Biochemist: A phenylalanine in a target loop sits amid hydrophobic binder side chains at this site. The target is a bacterial family 1 glycosyl transferase: MTRINNDSSDVCLAGHPFAPIGMGEHVRATFRSLRAVYTPPRLHDIYKLVQPNEAEVAEFSGAMIEEPAPINVFHINGNEVDQVWTHISHSRPWTGYNIVYPLWELPRYPKEWAVELDRFDEIWAASRFVMEGLQEVCTKPVVHMPLATEIKLDSFMSRRFFGLPEADYVFLFFYDLRSYSARKNPQGVLEAFKKLVEKRPYTKTHLVIKVNGVDTNPQAFEDLKLQVHELHGRVTLIDRMMSSNEVKNLLRCSDCFVSLHRSEGYGFGIAEAMVLGKPVIATAYSGNMDFMTEDTSLAVGYHLVPVLEGEYPHHEGQRWADPDYEQATSYMVKLVDDPAMGRAIGKKARLHMQSYFDYRSTGLRYRDRLNEIRAALRSQ

The starting design is a 63-residue minibinder: MSEEKKELKKLMKELYKLGIYPDPKDPEYKRFLRDLAEMLGGESIEEVIKKLKSQVKKYKKKS

This is the structural model for those sequences.
């Protein structure tokens, strides 16, 4: 069954293409990657909960379908599978070659979720960290399929727009109060920065913390405000909603991106900072290690510690990183003492991302795997 | 100075008045101009003007 009678693609990406979250970017990046190699897929917005803006309509509306394709890539996690399958199967069966493309942040994928992945023919993992966690508990083939990251700024904003000091060395960190804060480790970032200020009290340094989801945990935000107060105006908290272009301009305005995370499934913020040519101080653990290398980042050592109850779901028997905060501070000191060294690392990081994690390179990897699948299906 | 260059300067001044672009007196102004030029990546001056007009229109409604 053709959808609009100009169906030139046997591949559908099903997910949440208009959601302003990591899994939304996940499906959009895959779409753009396949388009970059002249094999644009179709898109299925599973629940249609978020309306596309004008730019998203212009980019994606011509690709939208309601019908399954011969090959379908589901940009979802195992906890969604049963509900999604029930929803999409109401009107017609999805009987093609079905791929699931999940993300997860702990070393082992949840066993209960892994059982749900048995509905699919194949599993794609955006990082080796996620791939290894899936392989431990899943029976289906798990294929490493990294995501692309590219940034094109639609318009330009300066530090003045964000209220940031023009002359300071600016560190930037993101986290989201709708999620489990322990994973992003905001307290570790604050302590490392506090030690920097103690070691370099006369150097103009600044920390920007972009905090999302304040409305879901206002008390945690008030606690954060009290903590940063003792740093005497060296910290800016940004809690307002920002467009994608504004967030990318905030990254561009910074001198260094910091992520002292205990784990990451992929590390979208780290990848974006590297694409923008920013030096990154980040924990040398988990999904971000797919693209962080010795020459392209300031990798912070760690040791593994148990994940405690309340720190993340499915925590039992699992460990994650506790970063070396003294090393993080040491990197901050090196950057403020020699900003040119940081810019050189950032330039290498940008070149690395442009060479290996751009839409075209990633699209070729998708196309190669999809062609293997097509050949196998024809031989049946 | 070309008509296009005059229009560009007018739009940059407007964005400065809106608090979006930096003060030309700031020590980082040259870095901002370099970043702006890199962002535009070989686009024509007409394409740049179009983008700046759109940005001015967007943020004038907020002020």

How do they meet?

Structural biologist: The complexes are computer models, so every structure and outcome is predicted rather than measured. That phenylalanine is the target's F156, contacted by the binder's second helix, while a binder loop pairs backbone to backbone with target S158 and F161. Residues numbered above 150 always belong to the target, and the others we discuss to the binder.

Biochemist: What does R31Y+E38D+Q55V do in the first round?

Structural biologist: It is predicted to be strongly deleterious. R31 sits unfavorably near R159, but E38 forms a salt bridge with R350, and Q55 hydrogen-bonds to the F156 backbone. Disturbing those bonds may outweigh any relief of repulsion, though the variant has no reliable placement.

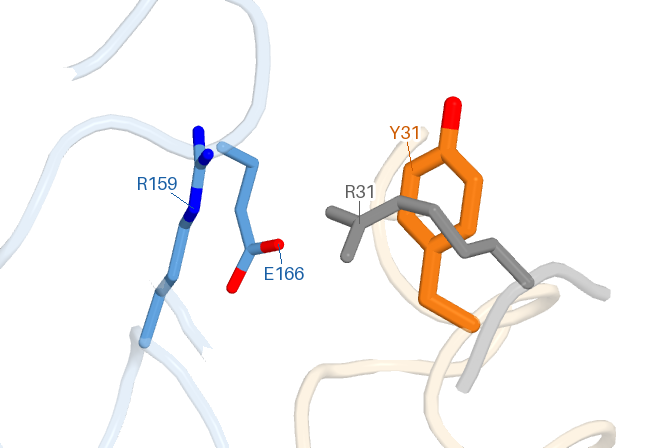
R31Y overlaid on the earlier pose near R159 and E166, with the old side chain gray, the new orange and target residues blue. These views use one predicted model apiece and draw its polar contacts as dashes; only those that persist from model to model count as bonds in the text.

Biochemist: And D26N+E43M?

Structural biologist: Predicted binding is much weaker. Both are loop positions: D26 lies near the similarly charged E166, and E43 has no consistent partner. Those contacts don't explain the loss, and the new arrangement is uncertain.

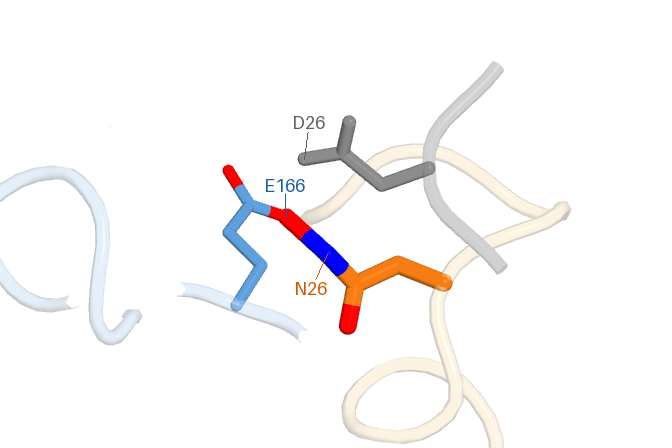
D26N beside target E166.

Biochemist: How does G19Q+D26K+R31Q+F32N fare?

Structural biologist: It is predicted to destabilize the complex greatly. G19 pairs with the F161 backbone, and F32 rests against F156 and S158. Losing glycine's flexibility or the aromatic surface could hurt, but no dependable geometry emerges.

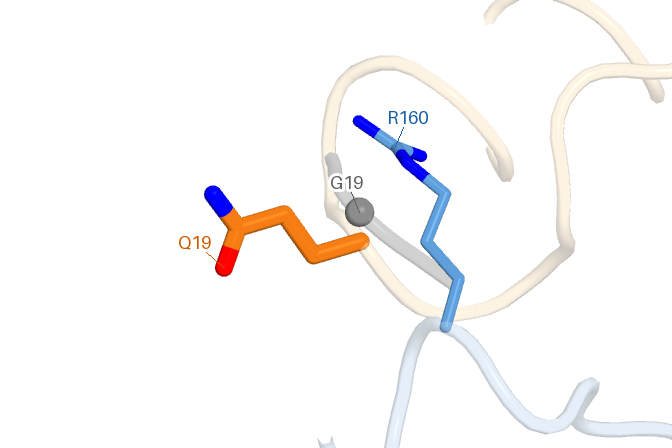
G19Q near target R160, superimposed on the earlier pose.

Biochemist: What about E38D+K51L+K62V?

Structural biologist: This variant is predicted to bind far more weakly. In the third helix, K51 is near K152 and K62 only grazes E246. The shorter aspartate might miss R350, although the variant's contacts cannot be trusted.

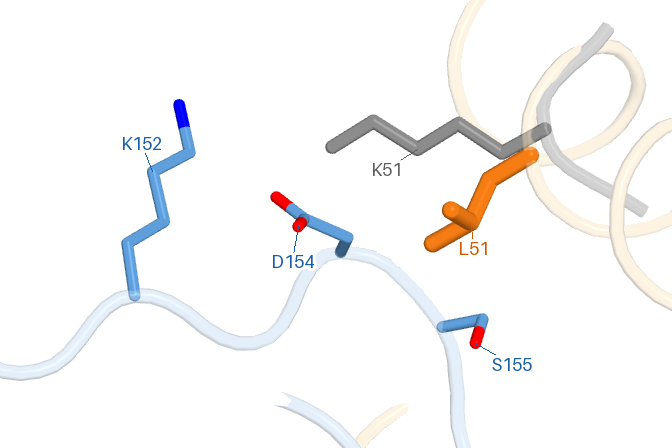
K51L on the earlier pose, with target K152, D154 and S155.

Biochemist: And D23V+R31H+L36I+K51L?

Structural biologist: Again, predicted binding is much weaker, with no clear docking. Removing positive charges near R159 and K152 doesn't rescue this combination. D23 only brushes R160, while isoleucine's branching might spoil the fit that L36 has against F156.

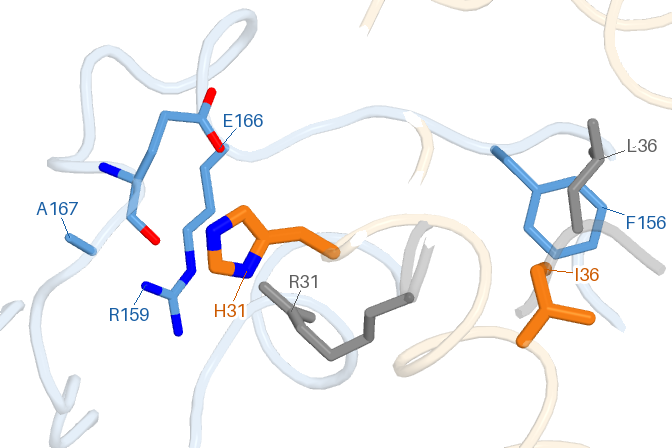
R31H+L36I with target F156, R159, E166 and A167.

Biochemist: What happens with Y16Q+Y21E+K62N?

Structural biologist: The set is predicted to be highly deleterious. Y16, in the first helix, lies against R160, and both tyrosines hydrogen-bond to that arginine through their backbones. Their rings may help position this segment, but the variant's placement is unresolved. The starting design remains the baseline.

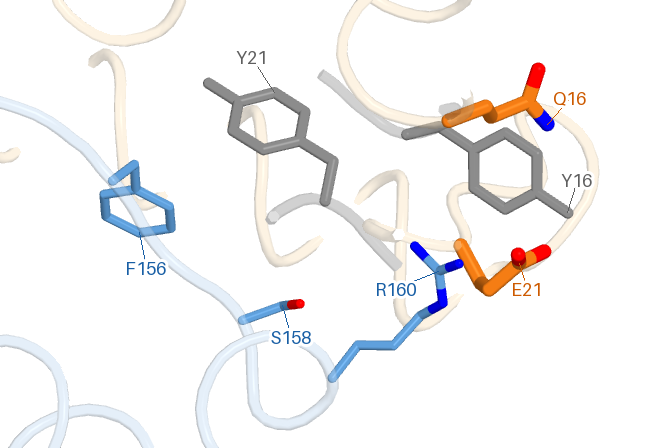
Y16Q+Y21E overlaid on the earlier pose beside target F156, S158 and R160.

Biochemist: What comes of Y16F+L36M+K50E?

Structural biologist: It is predicted to bind much more tightly and becomes the baseline. F16 keeps the R160 contacts, so the hydroxyl appears dispensable. M36 still meets F156, and position 50 has no regular partner before or after. Elsewhere, P27 gains contact with A167, E28 with S158, and F32 with M157. Flexible methionine may let the second helix settle closer, but no substitution can be credited alone.

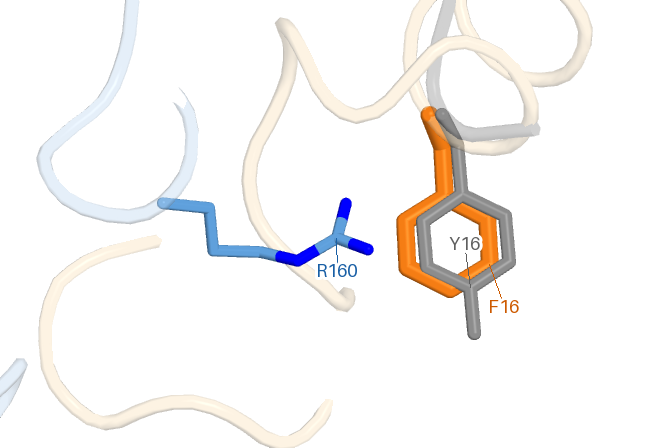
Y16F beside target R160.

Biochemist: From there, what does D26H+L40F+Q55E do?

Structural biologist: It is predicted to destabilize the complex severely. In the baseline, D26 adjoins E166, loop residue L40 touches F156, and Q55 bonds to the F156 backbone. Glutamate lacks glutamine's side-chain hydrogen-bond donor, a possible cause, though there is no trustworthy new structure.

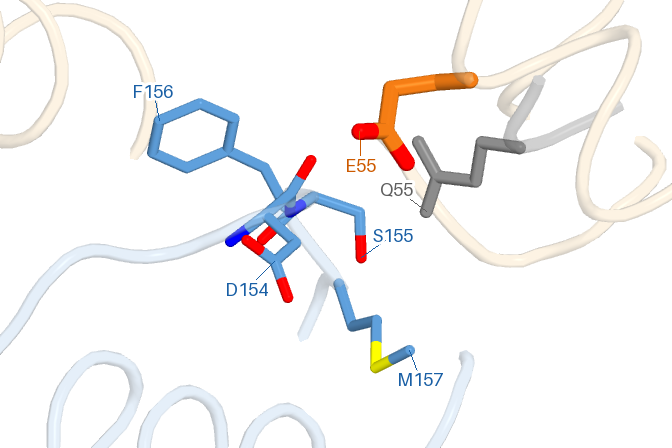
Q55E with target D154, S155, F156 and M157.

Biochemist: And E38I+M39L+L40W+K53R?

Structural biologist: Predicted binding is stronger, and these substitutions carry forward. W40 keeps the F156 contact, reaches S155 and hydrogen-bonds to the L153 backbone, as an indole can and leucine's side chain cannot. L39 preserves methionine's contacts with L153 and F156, while R53 has no lasting partner. Y21 also gains contact with F156, and the repulsion between K51 and K152 disappears. Together these gains may offset losing the salt bridge to R350 and Y59's hydrogen bond to E246.

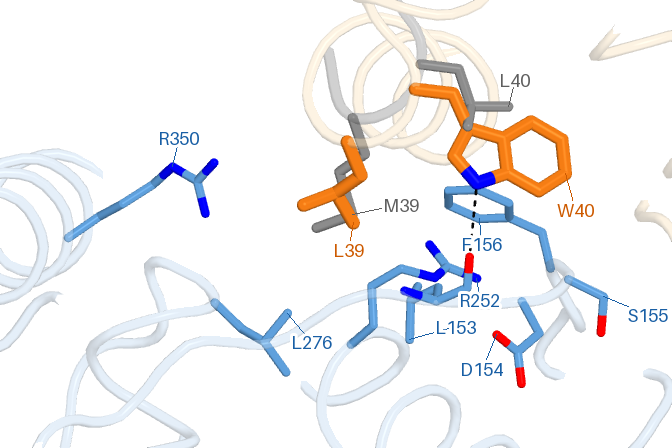
M39L+L40W among target residues including L153, S155, F156 and R350.

Biochemist: How about P22S+P27L+W40V?

Structural biologist: That design is predicted to bind far more weakly. S22 trades proline's contact with S158 for a hydrogen bond to E166, and L27 still touches A167, but V40 loses tryptophan's contacts. The binder shifts, and although Y21 and R31 gain contacts, G19 and I20 lose their backbone pairing with F161 and S158. The rigid prolines, the tryptophan or both probably maintain that alignment.

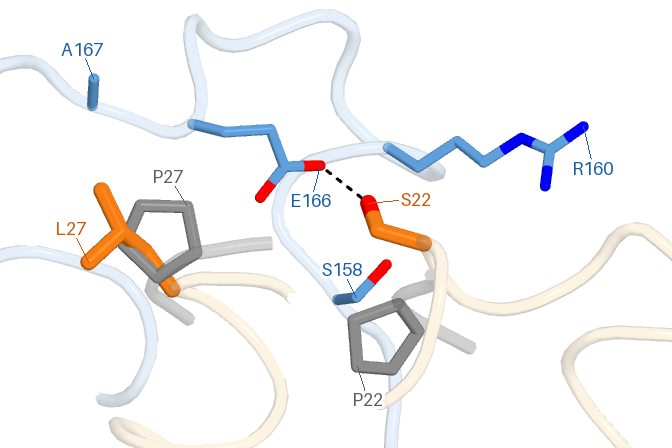
P22S+P27L with target S158, R160, E166 and A167.

Biochemist: What is the outcome for F16H+E28P+F32Y?

Structural biologist: It is predicted to be strongly deleterious, with no credible bound arrangement. F16 normally meets R160, E28 bonds to the R159 backbone, and F32 nestles among F156, M157, S158 and R252. Proline cannot supply that side-chain bond, and the more polar rings may fit less well.

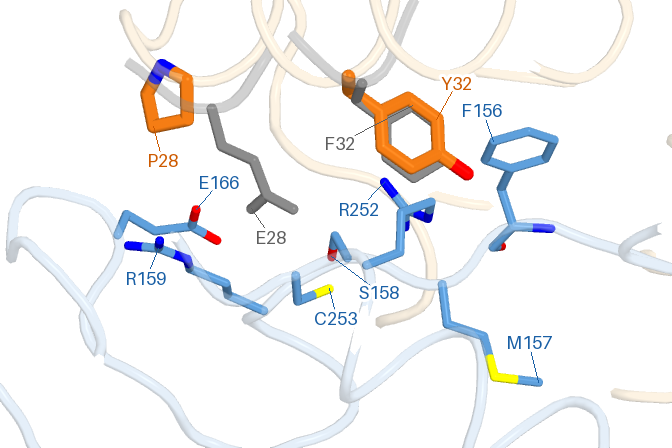
E28P+F32Y near target F156, S158, R159 and R252.

Biochemist: And D26S+L39N?

Structural biologist: This pair is predicted to stabilize the complex, giving a new baseline. S26 replaces a like-charge encounter with E166 with a hydrogen bond, while N39 retains leucine's contacts with L153 and F156. Serine offers the more obvious explanation, but it isn't isolated, and other combinations removing that charge fare poorly.

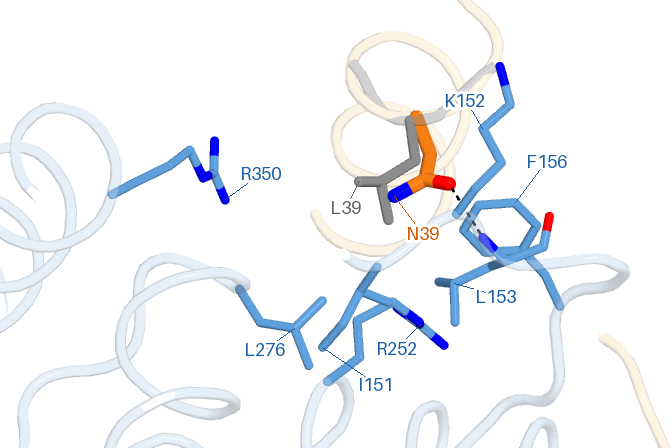
L39N among target residues including L153, F156, R252 and R350.

Biochemist: What does S26F+F32W+D35S give?

Structural biologist: Much weaker predicted binding. It removes the groups behind the S26 hydrogen bond to E166 and the D35 salt bridge to R252, and tryptophan may crowd the space F32 fills. Without a reliable placement, these remain inferences.

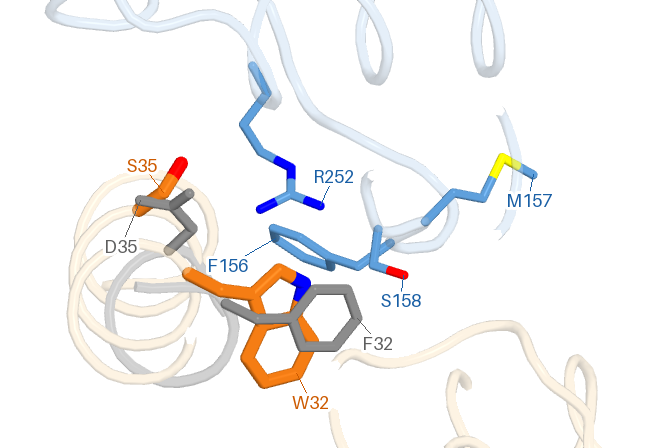
F32W+D35S with target F156, M157, S158 and R252.

Biochemist: And S26R+P27Y+W40D+Q55I?

Structural biologist: The combination is predicted to be severely deleterious, and its docking is uncertain. Aspartate cannot reproduce W40's broad surface against S155 and F156, nor isoleucine Q55's hydrogen bond. Bulkier residues at 26 and 27 may also disturb the fit against E166 and A167.

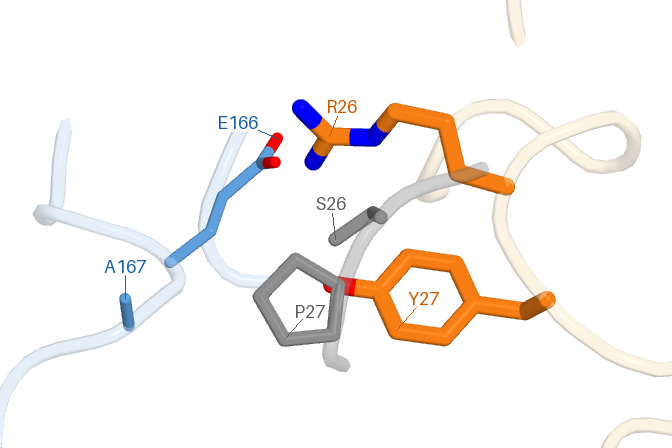
S26R+P27Y superimposed on the earlier pose near target E166 and A167.

Biochemist: How does G19I+Y21F+Y59E compare?

Structural biologist: It is predicted to bind much more weakly. I19 loses the backbone pairing with F161, and F21 gives up F156 and R160, merely skimming S158. Baseline Y59 lies against M157 and F161 and again bonds to E246, whereas E59 keeps none of this. Loop strain and repulsion from E246 are plausible contributors.

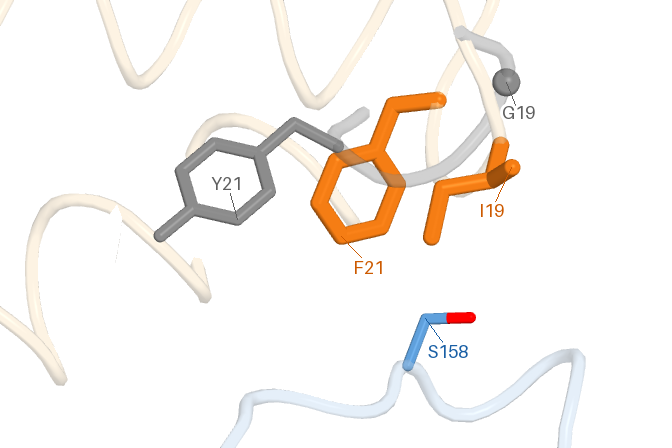
G19I+Y21F near target S158, with the old binder laid onto the new pose.

Biochemist: What about F32Y+N39H?

Structural biologist: Predicted binding is far weaker. Y32 keeps most of phenylalanine's contacts and adds a hydrogen bond to the F156 backbone, but leaves R252. H39 still meets L153 and F156; elsewhere, W40 gains D154 and Y21 loses F156. These modest changes don't readily explain so large a loss.

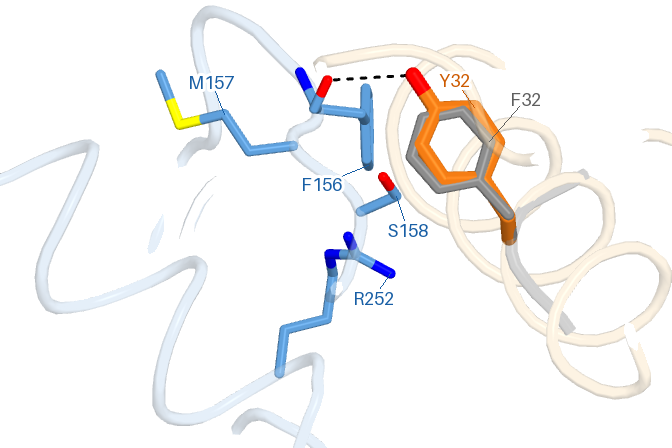
F32Y with target F156, M157, S158 and R252.

Biochemist: Which design comes out best overall?

Structural biologist: The one carrying Y16F+D26S+L36M+E38I+M39N+L40W+K50E+K53R. It is predicted to bind much more tightly than the start, with a confidently modeled interface.

Its sequence is: MSEEKKELKKLMKELFKLGIYPDPKSPEYKRFLRDMAINWGGESIEEVIEKLRSQVKKYKKKS

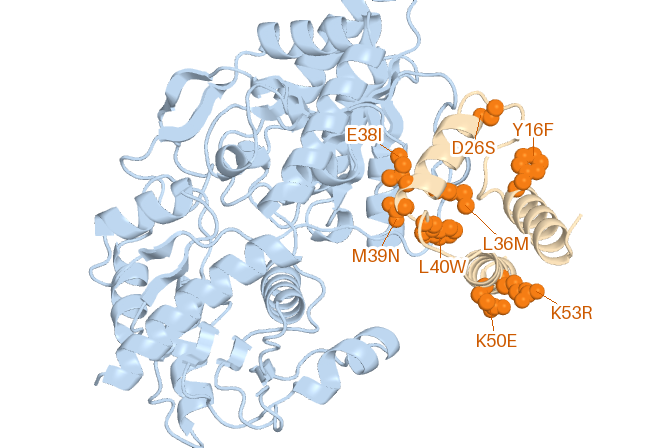
The final complex, with the target pale blue, the binder pale orange and side chains that differ from the start as orange spheres.

Biochemist: So what does this target want from a binder?

Structural biologist: The predictions favor surrounding target F156 with aromatic and hydrophobic side chains, here Y21, F32, M36 and W40, with leucine or asparagine accommodated at 39. They also favor hydrogen bonds to the target's backbone, from the main chain of G19 and I20 and from E28, W40 and Q55. Aromatic F16 covers R160, and Y59 covers M157 and F161. Polar partners complete the site: a small hydroxyl at 26 for E166, and acidic D35 and E43, which form salt bridges with R252 and K152 in the final model. The bridge to R350 appears expendable.

The predictions disfavor combinations that replace G19 or the loop prolines, swap F32 even for another aromatic, shrink W40, or alter Q55 or Y59. Every round changes several residues, so each of those warnings is an inference from combined substitutions.